The target is L-2-amino-thiazoline-4-carboxylic acid hydrolase from Bacillota.

Target sequence: MTKQKHSEARKLYDNILKYSTHEIAEKIAYDTDLIPSSSNSEKSEWVKYVSSELEKHFEEHTIKNIRMSCYCNENGKLDESKEFIRNIYKSSNTMADFVNKMNEYGAGWYIEDGCLFTKYFSCPCPMLESVDVLPTKTWCYCTVGYNKQIFEYTFDCEVEIELLESIKTGSKQCLMKVITHNKDIIK

Starting minibinder sequence: QHVEDLPDTELAREFKFFLGVGIDPDSLRLLRGQAKKVRRENPGLTNDQVVMRAYIAVIAINKARE

A model of the two together, with the target as the first chain:
Amino acid sequence: MTKQKHSEARKLYDNILKYSTHEIAEKIAYDTDLIPSSSNSEKSEWVKYVSSELEKHFEEHTIKNIRMSCYCNENGKLDESKEFIRNIYKSSNTMADFVNKMNEYGAGWYIEDGCLFTKYFSCPCPMLESVDVLPTKTWCYCTVGYNKQIFEYTFDCEVEIELLESIKTGSKQCLMKVITHNKDIIK
Amino acid sequence: QHVEDLPDTELAREFKFFLGVGIDPDSLRLLRGQAKKVRRENPGLTNDQVVMRAYIAVIAINKARE
Repeated sequence: MTKQKHSEARKLYDNILKYSTHEIAEKIAYDTDLIPSSSNSEKSEWVKYVSSELEKHFEEHTIKNIRMSCYCNENGKLDESKEFIRNIYKSSNTMADFVNKMNEYGAGWYIEDGCLFTKYFSCPCPMLESVDVLPTKTWCYCTVGYNKQIFEYTFDCEVEIELLESIKTGSKQCLMKVITHNKDIIK
Repeated sequence: QHVEDLPDTELAREFKFFLGVGIDPDSLRLLRGQAKKVRRENPGLTNDQVVMRAYIAVIAINKARE
């Protein structure tokens, strides 16, 4: 538990610094105060503010890279998720077998045109609890980063992930397309 | 706060942080039911222990339905 800044704000600050100055990172991440005890309403306003400021200062490609790097991995929980999913993959003979096994957990994945599609049925982000709708996908790119970590570990190769739909931008689901060019993955 | 009593969105989030995946509404309903059973039979378990045992039961149920 941080004493002054919410971990989401510190993470955003650090990742903006990879592409910009301390002045810009402070302005975007810290101009509106976000602390561990911030309410859902305060989180919603902070998310809207920082999303707008990112869009003001950076082009889309850079915004995506910044937000993707902000994926959650508190206390190694992502590492546990990676191991779980990779173990299922390694016990699978085909991509259809892998997807069927994941669907036993209720994942709702599918394969279309040779590509894996993954989804969430409700918004997974605790920062968006009080958000009805966002005008852009800017904030949601952290979910792309989270899934990129999972599937690069699972397939042991680089993957590209497209965020096709987001609940908080008006869809009934969060939907992602997972793209790999490595022919060593199972078929 | 006991995990099995959380609203659907929050329960789905706890499941996602455990296993890295989303969970469809029917499976979430099964999870909640199994979690309540686990808690009832083992009142002193942590939320993590309740979720872990509950999802094992959900897997068994889903396999039996297929």

All structures and effects described here are predictions from models, and none was checked by experiment.

The first mutant changed binder arginine 13 to proline and serine 27 to asparagine, and predicted binding was far weaker. No reliable complex emerged. Arg13 had lain against target Pro124 and Pro126, with a hydrogen bond to the Pro124 backbone and a salt bridge to Glu129, whereas Ser27 only grazed the target. Proline would remove those bonds and could distort the first helix, making it the likelier culprit, though neither mutation was tried alone. The starting design remained the current lead.

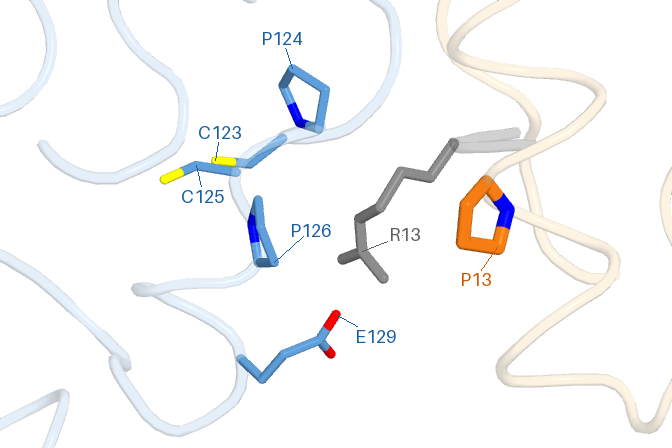
Arginine 13 (gray) to proline (orange), with target Pro124, Pro126 and Glu129 among the residues in blue. Only one of the repeated predictions is pictured each time, with dashes for its possible hydrogen bonds; the description keeps to bonds found in a majority of the models.

Changing asparagine 62 to tyrosine, in the binder's third helix, was predicted to be very harmful. Asn62 had hydrogen-bonded to the backbone of target Glu104, and the mutant could not be placed with confidence. A bulky ring probably could not reproduce the bond made by the short amide.

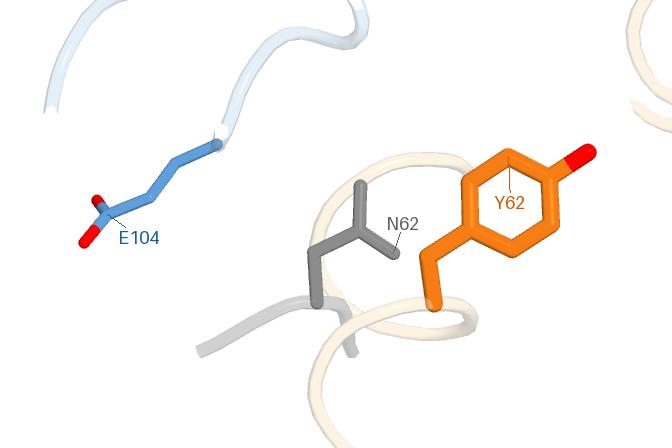
Asparagine 62 to tyrosine, beside target Glu104.

Together, isoleucine 59 to alanine and glutamate 66 to glutamine were expected to help greatly, and this mutant became the current lead. Ile59 had rested on target Tyr105, while the smaller alanine met both Tyr105 and Glu104. Glutamine removed a negative charge close to that same glutamate. Binder Asn62 also settled against Glu104, and binder Lys16 and Phe18 gained backbone hydrogen bonds to target Tyr146 and Ser81, respectively. A closer fit and less repulsion are both plausible causes, but their contributions could not be separated.

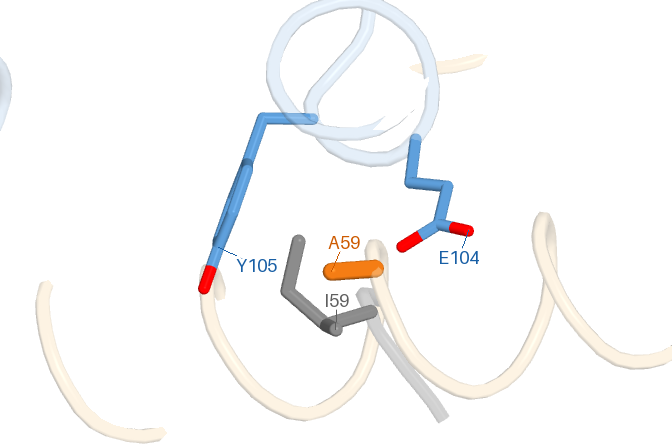
Isoleucine 59 to alanine, with target Glu104 and Tyr105.

Mutating glycine 20 to proline, in the loop after the binder's first helix, made predicted binding much weaker. Proline reached target Ile85, Trp109, Ile150 and Phe151, and backbone hydrogen bonds to Tyr120 and Asn147 replaced glycine's bond to Ser81. Meanwhile, binder Lys16 lost its bond to target Tyr146, and binder Tyr55 left target Phe84. The rigid ring may have forced the loop into a shape that cost more than the new contacts returned.

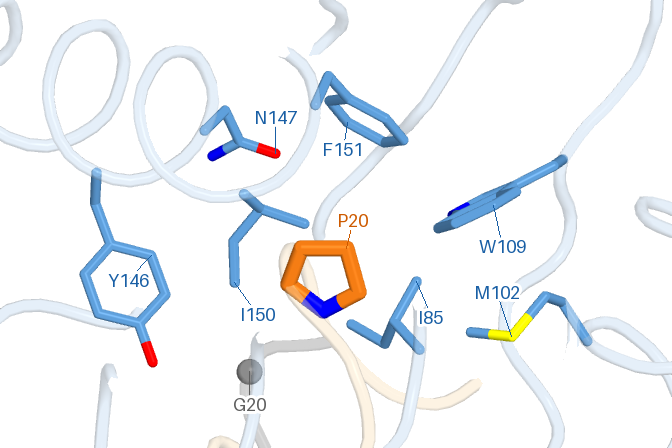
Glycine 20 to proline, among target Ile85, Trp109, Ile150 and Phe151.

Valine 21 to phenylalanine was predicted to be harmless but offered no gain, so it was not kept. In the current lead, this loop valine touched target Ile85, and the ring extended that contact to Phe84, Met102, Tyr105 and Ala107. This hydrophobic patch apparently had room for a larger group without needing one.

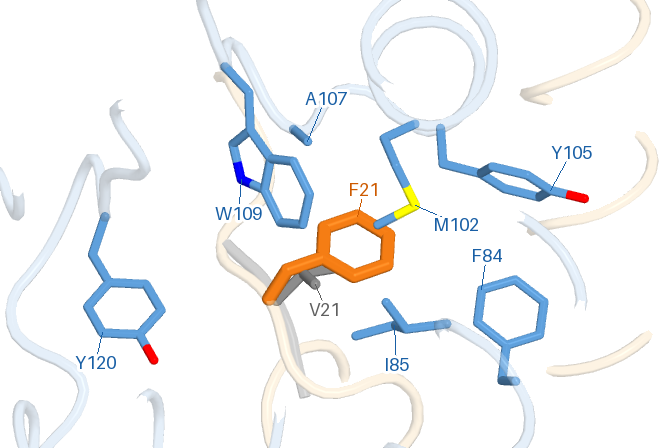
Valine 21 to phenylalanine, with target Phe84, Ile85, Met102, Tyr105 and Ala107.

The mutation of aspartate 24 to phenylalanine was expected to hurt badly. Binder Asp24 had shared a backbone-to-backbone hydrogen bond with target Gly106 and sat against Gly106 and Phe121, while the mutant had no dependable binding mode. Although any backbone bond could in principle survive the swap, the large nonpolar side chain may have upset the loop geometry supporting this one.

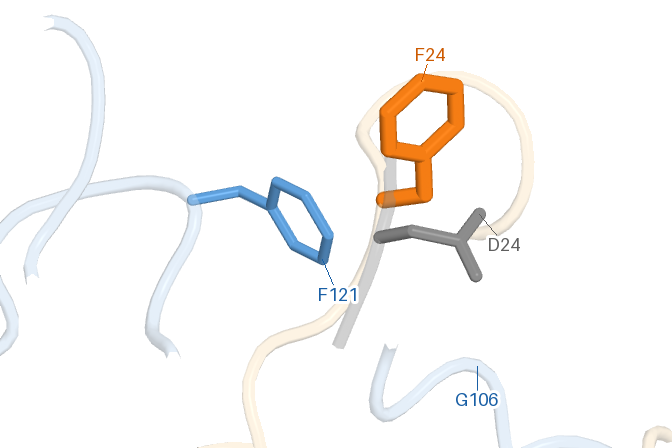
Aspartate 24 to phenylalanine, near target Gly106 and Phe121.

With glycine 22 changed to aspartate, predicted binding was weaker. Glycine had only brushed the target, whereas aspartate pressed against target Tyr120 and Phe121 and hydrogen-bonded to the backbones of Phe121 and Ser122. Binder Phe17 and Ile23 gained contacts too, although Lys16 lost its bond to target Tyr146. The contacts did not readily explain the decline; the loop may have needed glycine's flexibility.

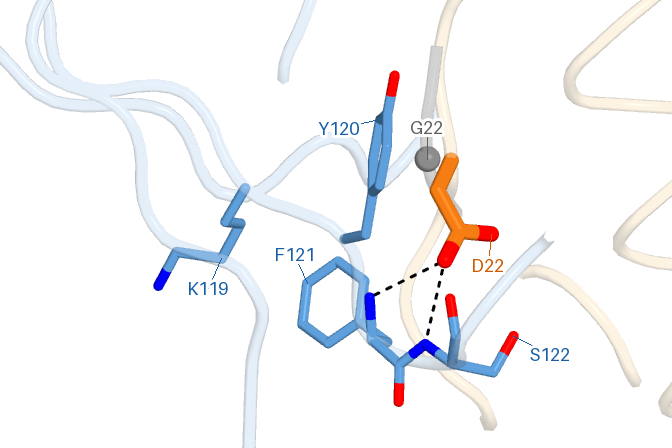
Glycine 22 to aspartate, alongside target Tyr120, Phe121 and Ser122.

Leucine 19 to glycine left predicted binding about the same and was not carried forward. In the current lead, Leu19 only skimmed target Ser81 and Ile85, so there was probably little to lose, and glycine still grazed Ser81. The backbone hydrogen bonds from binder Lys16 and Phe18 disappeared as well, suggesting that neither was essential.

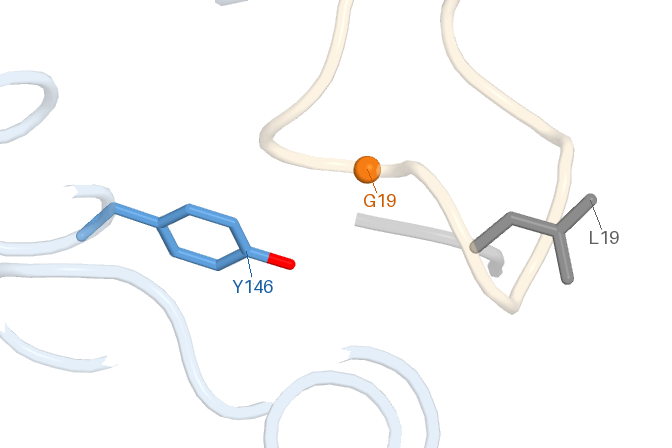
Leucine 19 to glycine near target Tyr146, with the old binder laid onto the new pose.

Changing aspartate 24 to glutamate was predicted to be neutral, and the current lead stood. Glutamate preserved the backbone bond to target Gly106 and the contacts with Gly106 and Phe121, adding one with Gly108. Set beside the phenylalanine result, this suggested that the position accepted extra length when the side chain stayed acidic and flexible.

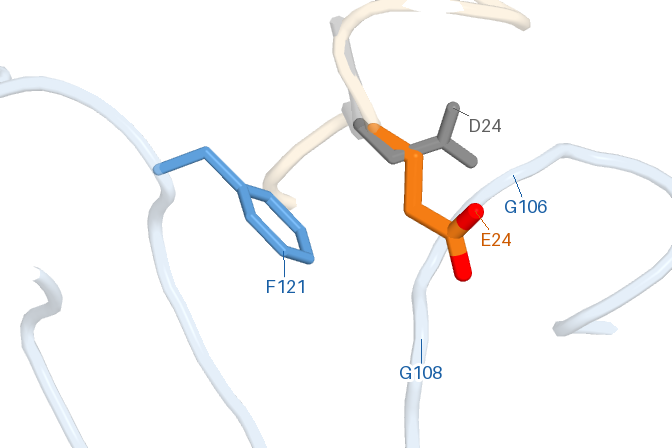
Aspartate 24 to glutamate, with target Gly106, Gly108 and Phe121.

A mutant combining glycine 20 to asparagine with aspartate 24 to asparagine was predicted to bind far more weakly. The original residues had tied the binder's loop to target Ser81 and Gly106 through backbone bonds, and no convincing complex formed after the swap. A need for glycine at position 20 would fit the proline result too, but losing the charge at position 24 could also have mattered.

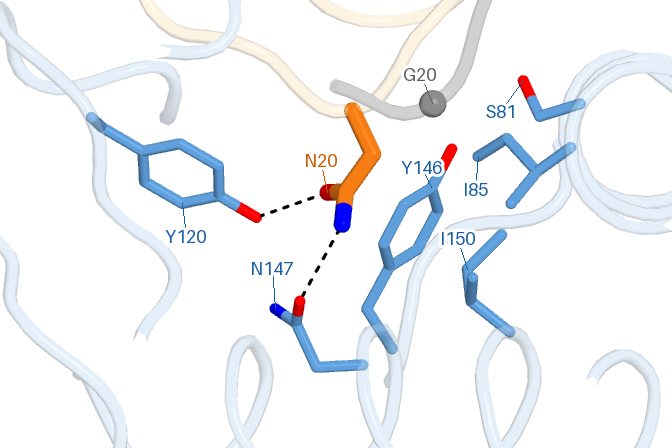
Glycine 20 to asparagine, among target Ser81, Ile85, Tyr120 and Tyr146.

Lysine 63 to tyrosine was expected to neither help nor hurt, and was set aside. Both side chains leaned on target Glu104 from the binder's third helix. Lysine's positive charge therefore seemed dispensable, despite its acidic neighbor.

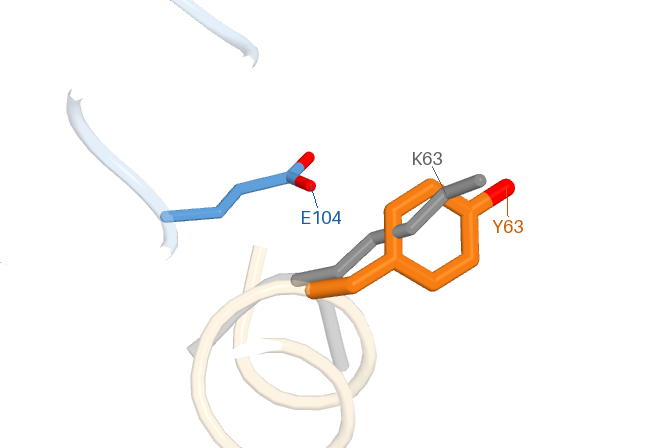
Lysine 63 to tyrosine, next to target Glu104.

Mutating valine 21 to lysine was predicted to be very harmful. Valine had contacted target Ile85, but the lysine mutant gave no trustworthy arrangement. Since phenylalanine had been tolerated here, the likely problem was the cost of burying a charge in a hydrophobic patch, more than size.

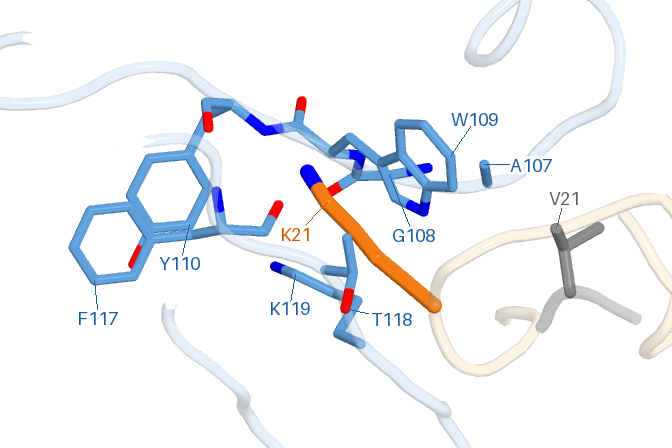
Valine 21 to lysine, laid onto the earlier design's pose, near target Ala107, Trp109 and Phe117.

Predicted binding weakened when lysine 16 was changed to glutamate. From the binder's first helix, lysine had stretched along target Tyr120, Pro124 and Tyr146 and made a backbone bond to Tyr146. Glutamate retained only the Tyr120 contact, and binder Phe17 and Tyr55 came away from target Cys72 and Phe84. A shorter, negatively charged side chain seemed poorly suited to this largely aromatic surface.

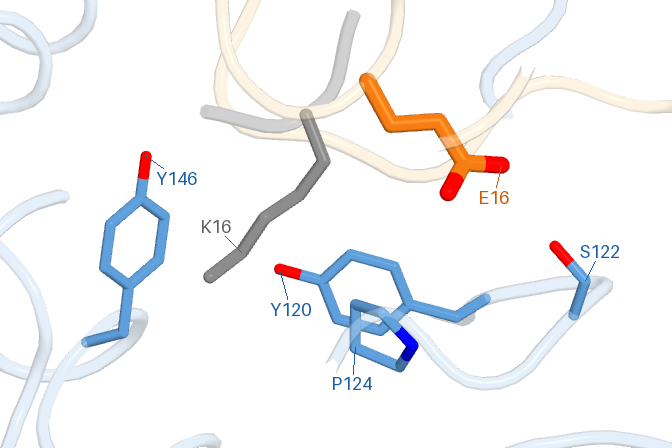
Lysine 16 to glutamate, with target Tyr120, Pro124 and Tyr146.

Phenylalanine 18 to valine was predicted to be helpful and joined the current lead. Both residues hydrogen-bonded to target Ser81 through the backbone. Elsewhere, binder Thr9 gained a contact with target Ser122, and binder Phe17 lost one with target Cys72. These shifts gave no clear explanation, though the ring was evidently unnecessary for the bond.

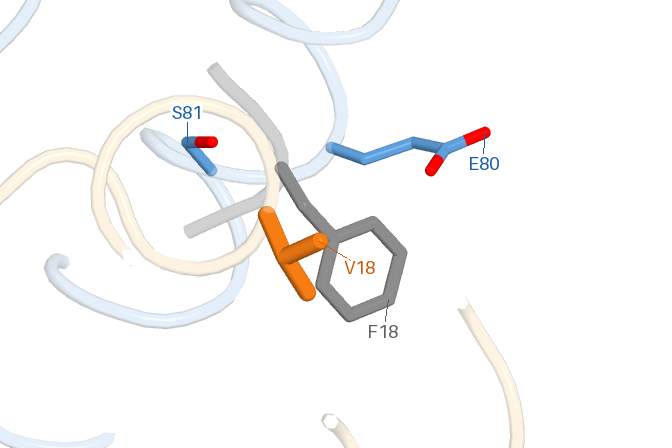
Phenylalanine 18 to valine, beside target Glu80 and Ser81.

Aspartate 48 to tyrosine made little difference to predicted binding and was not adopted. In the binder's third helix, aspartate had formed a salt bridge with target Lys77. Tyrosine instead lay against Lys77 and hydrogen-bonded to target Glu80, apparently an even trade.

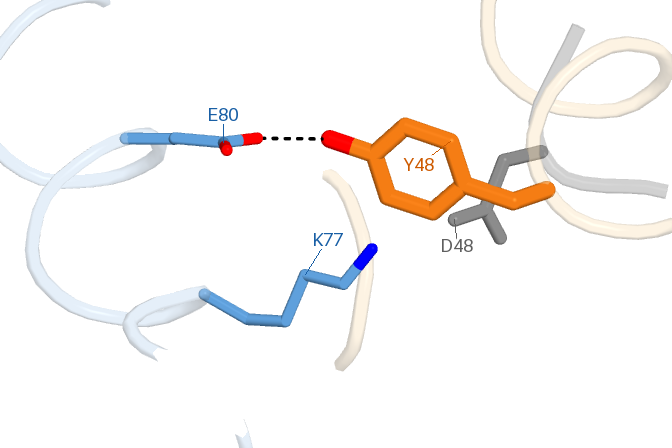
Aspartate 48 to tyrosine, with target Lys77 and Glu80.

Changing tyrosine 55 to alanine was expected to help, and the mutant became the current lead. Tyrosine had touched target Phe84 and Tyr105, while alanine kept only Tyr105. Binder Phe15 now reached Tyr105 too, and binder Phe17 regained target Cys72 and made a backbone bond to Ser81, although binder Gly20 lost its own bond to that serine. Removing bulk from the third helix may have let the first helix seat better.

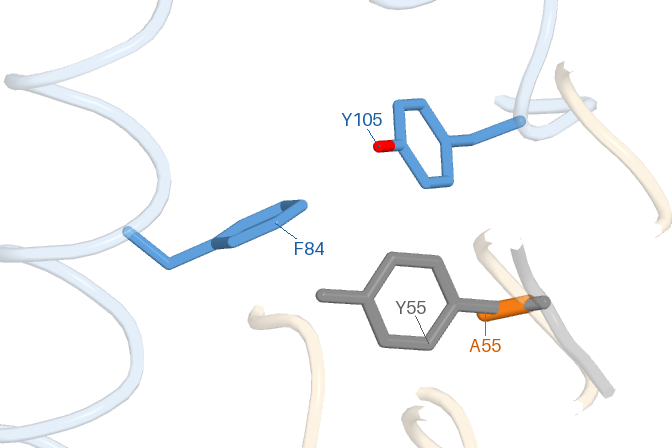
Tyrosine 55 to alanine, near target Phe84 and Tyr105.

Lysine 16 to asparagine was predicted to be harmless, without displacing the current lead. Asparagine lost target Pro124 but kept the Tyr120 and Tyr146 contacts and added a hydrogen bond to Tyr120. Binder Glu14 gained a salt bridge to target Lys77, while binder Arg13, Phe17 and Val18 lost hydrogen bonds. Position 16 thus seemed not to require a positive charge, and glutamate's penalty more likely reflected its negative charge or its separation from Tyr146.

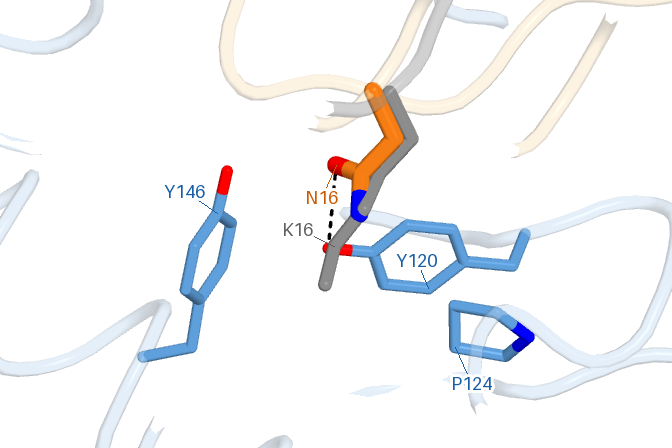
Lysine 16 to asparagine, with target Tyr120, Pro124 and Tyr146.

The best design overall carried phenylalanine 18 to valine, tyrosine 55 to alanine, isoleucine 59 to alanine and glutamate 66 to glutamine. Its predicted binding was far stronger than that of the starting design, and its interface was modelled with confidence.

Final sequence: QHVEDLPDTELAREFKFVLGVGIDPDSLRLLRGQAKKVRRENPGLTNDQVVMRAAIAVAAINKARQ

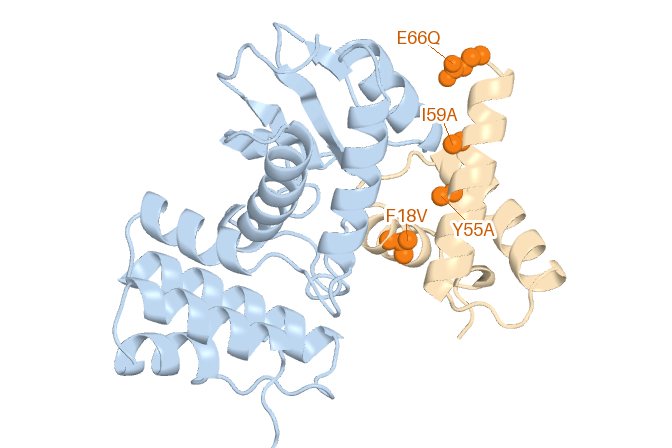
The whole final complex, with the target in pale blue, the binder in pale orange and the side chains that differ from the start as orange spheres.

In the binder's first helix, the predictions favored keeping Arg13 against target Pro124, Pro126 and Glu129, and lysine or asparagine, but not glutamate, at position 16 against target Tyr120 and Tyr146. Valine was preferred to phenylalanine at position 18, where the backbone met target Ser81. In the loop, they favored glycine at positions 20 and 22, a hydrophobic residue at 21 facing target Met102, Ala107 and Trp109, and an acidic residue at 24 beside target Gly106 and Phe121.

Along the third helix, the favored design had alanines at 55 and 59 against target Tyr105, and Asn62 bonded to the backbone of target Glu104. Just beyond, neutral Gln66 hydrogen-bonded to target Asn100, though Ala59 and Gln66 were supported only as a pair. Binder positions 19, 48 and 63 tolerated the substitutions tried. The predictions argued against proline at 20 and probably 13, lysine at 21, and aromatic rings at 24 or 62. Extra contacts alone were a poor guide: the predicted gains came from mutants that reduced bulk and left the loop's sequence intact.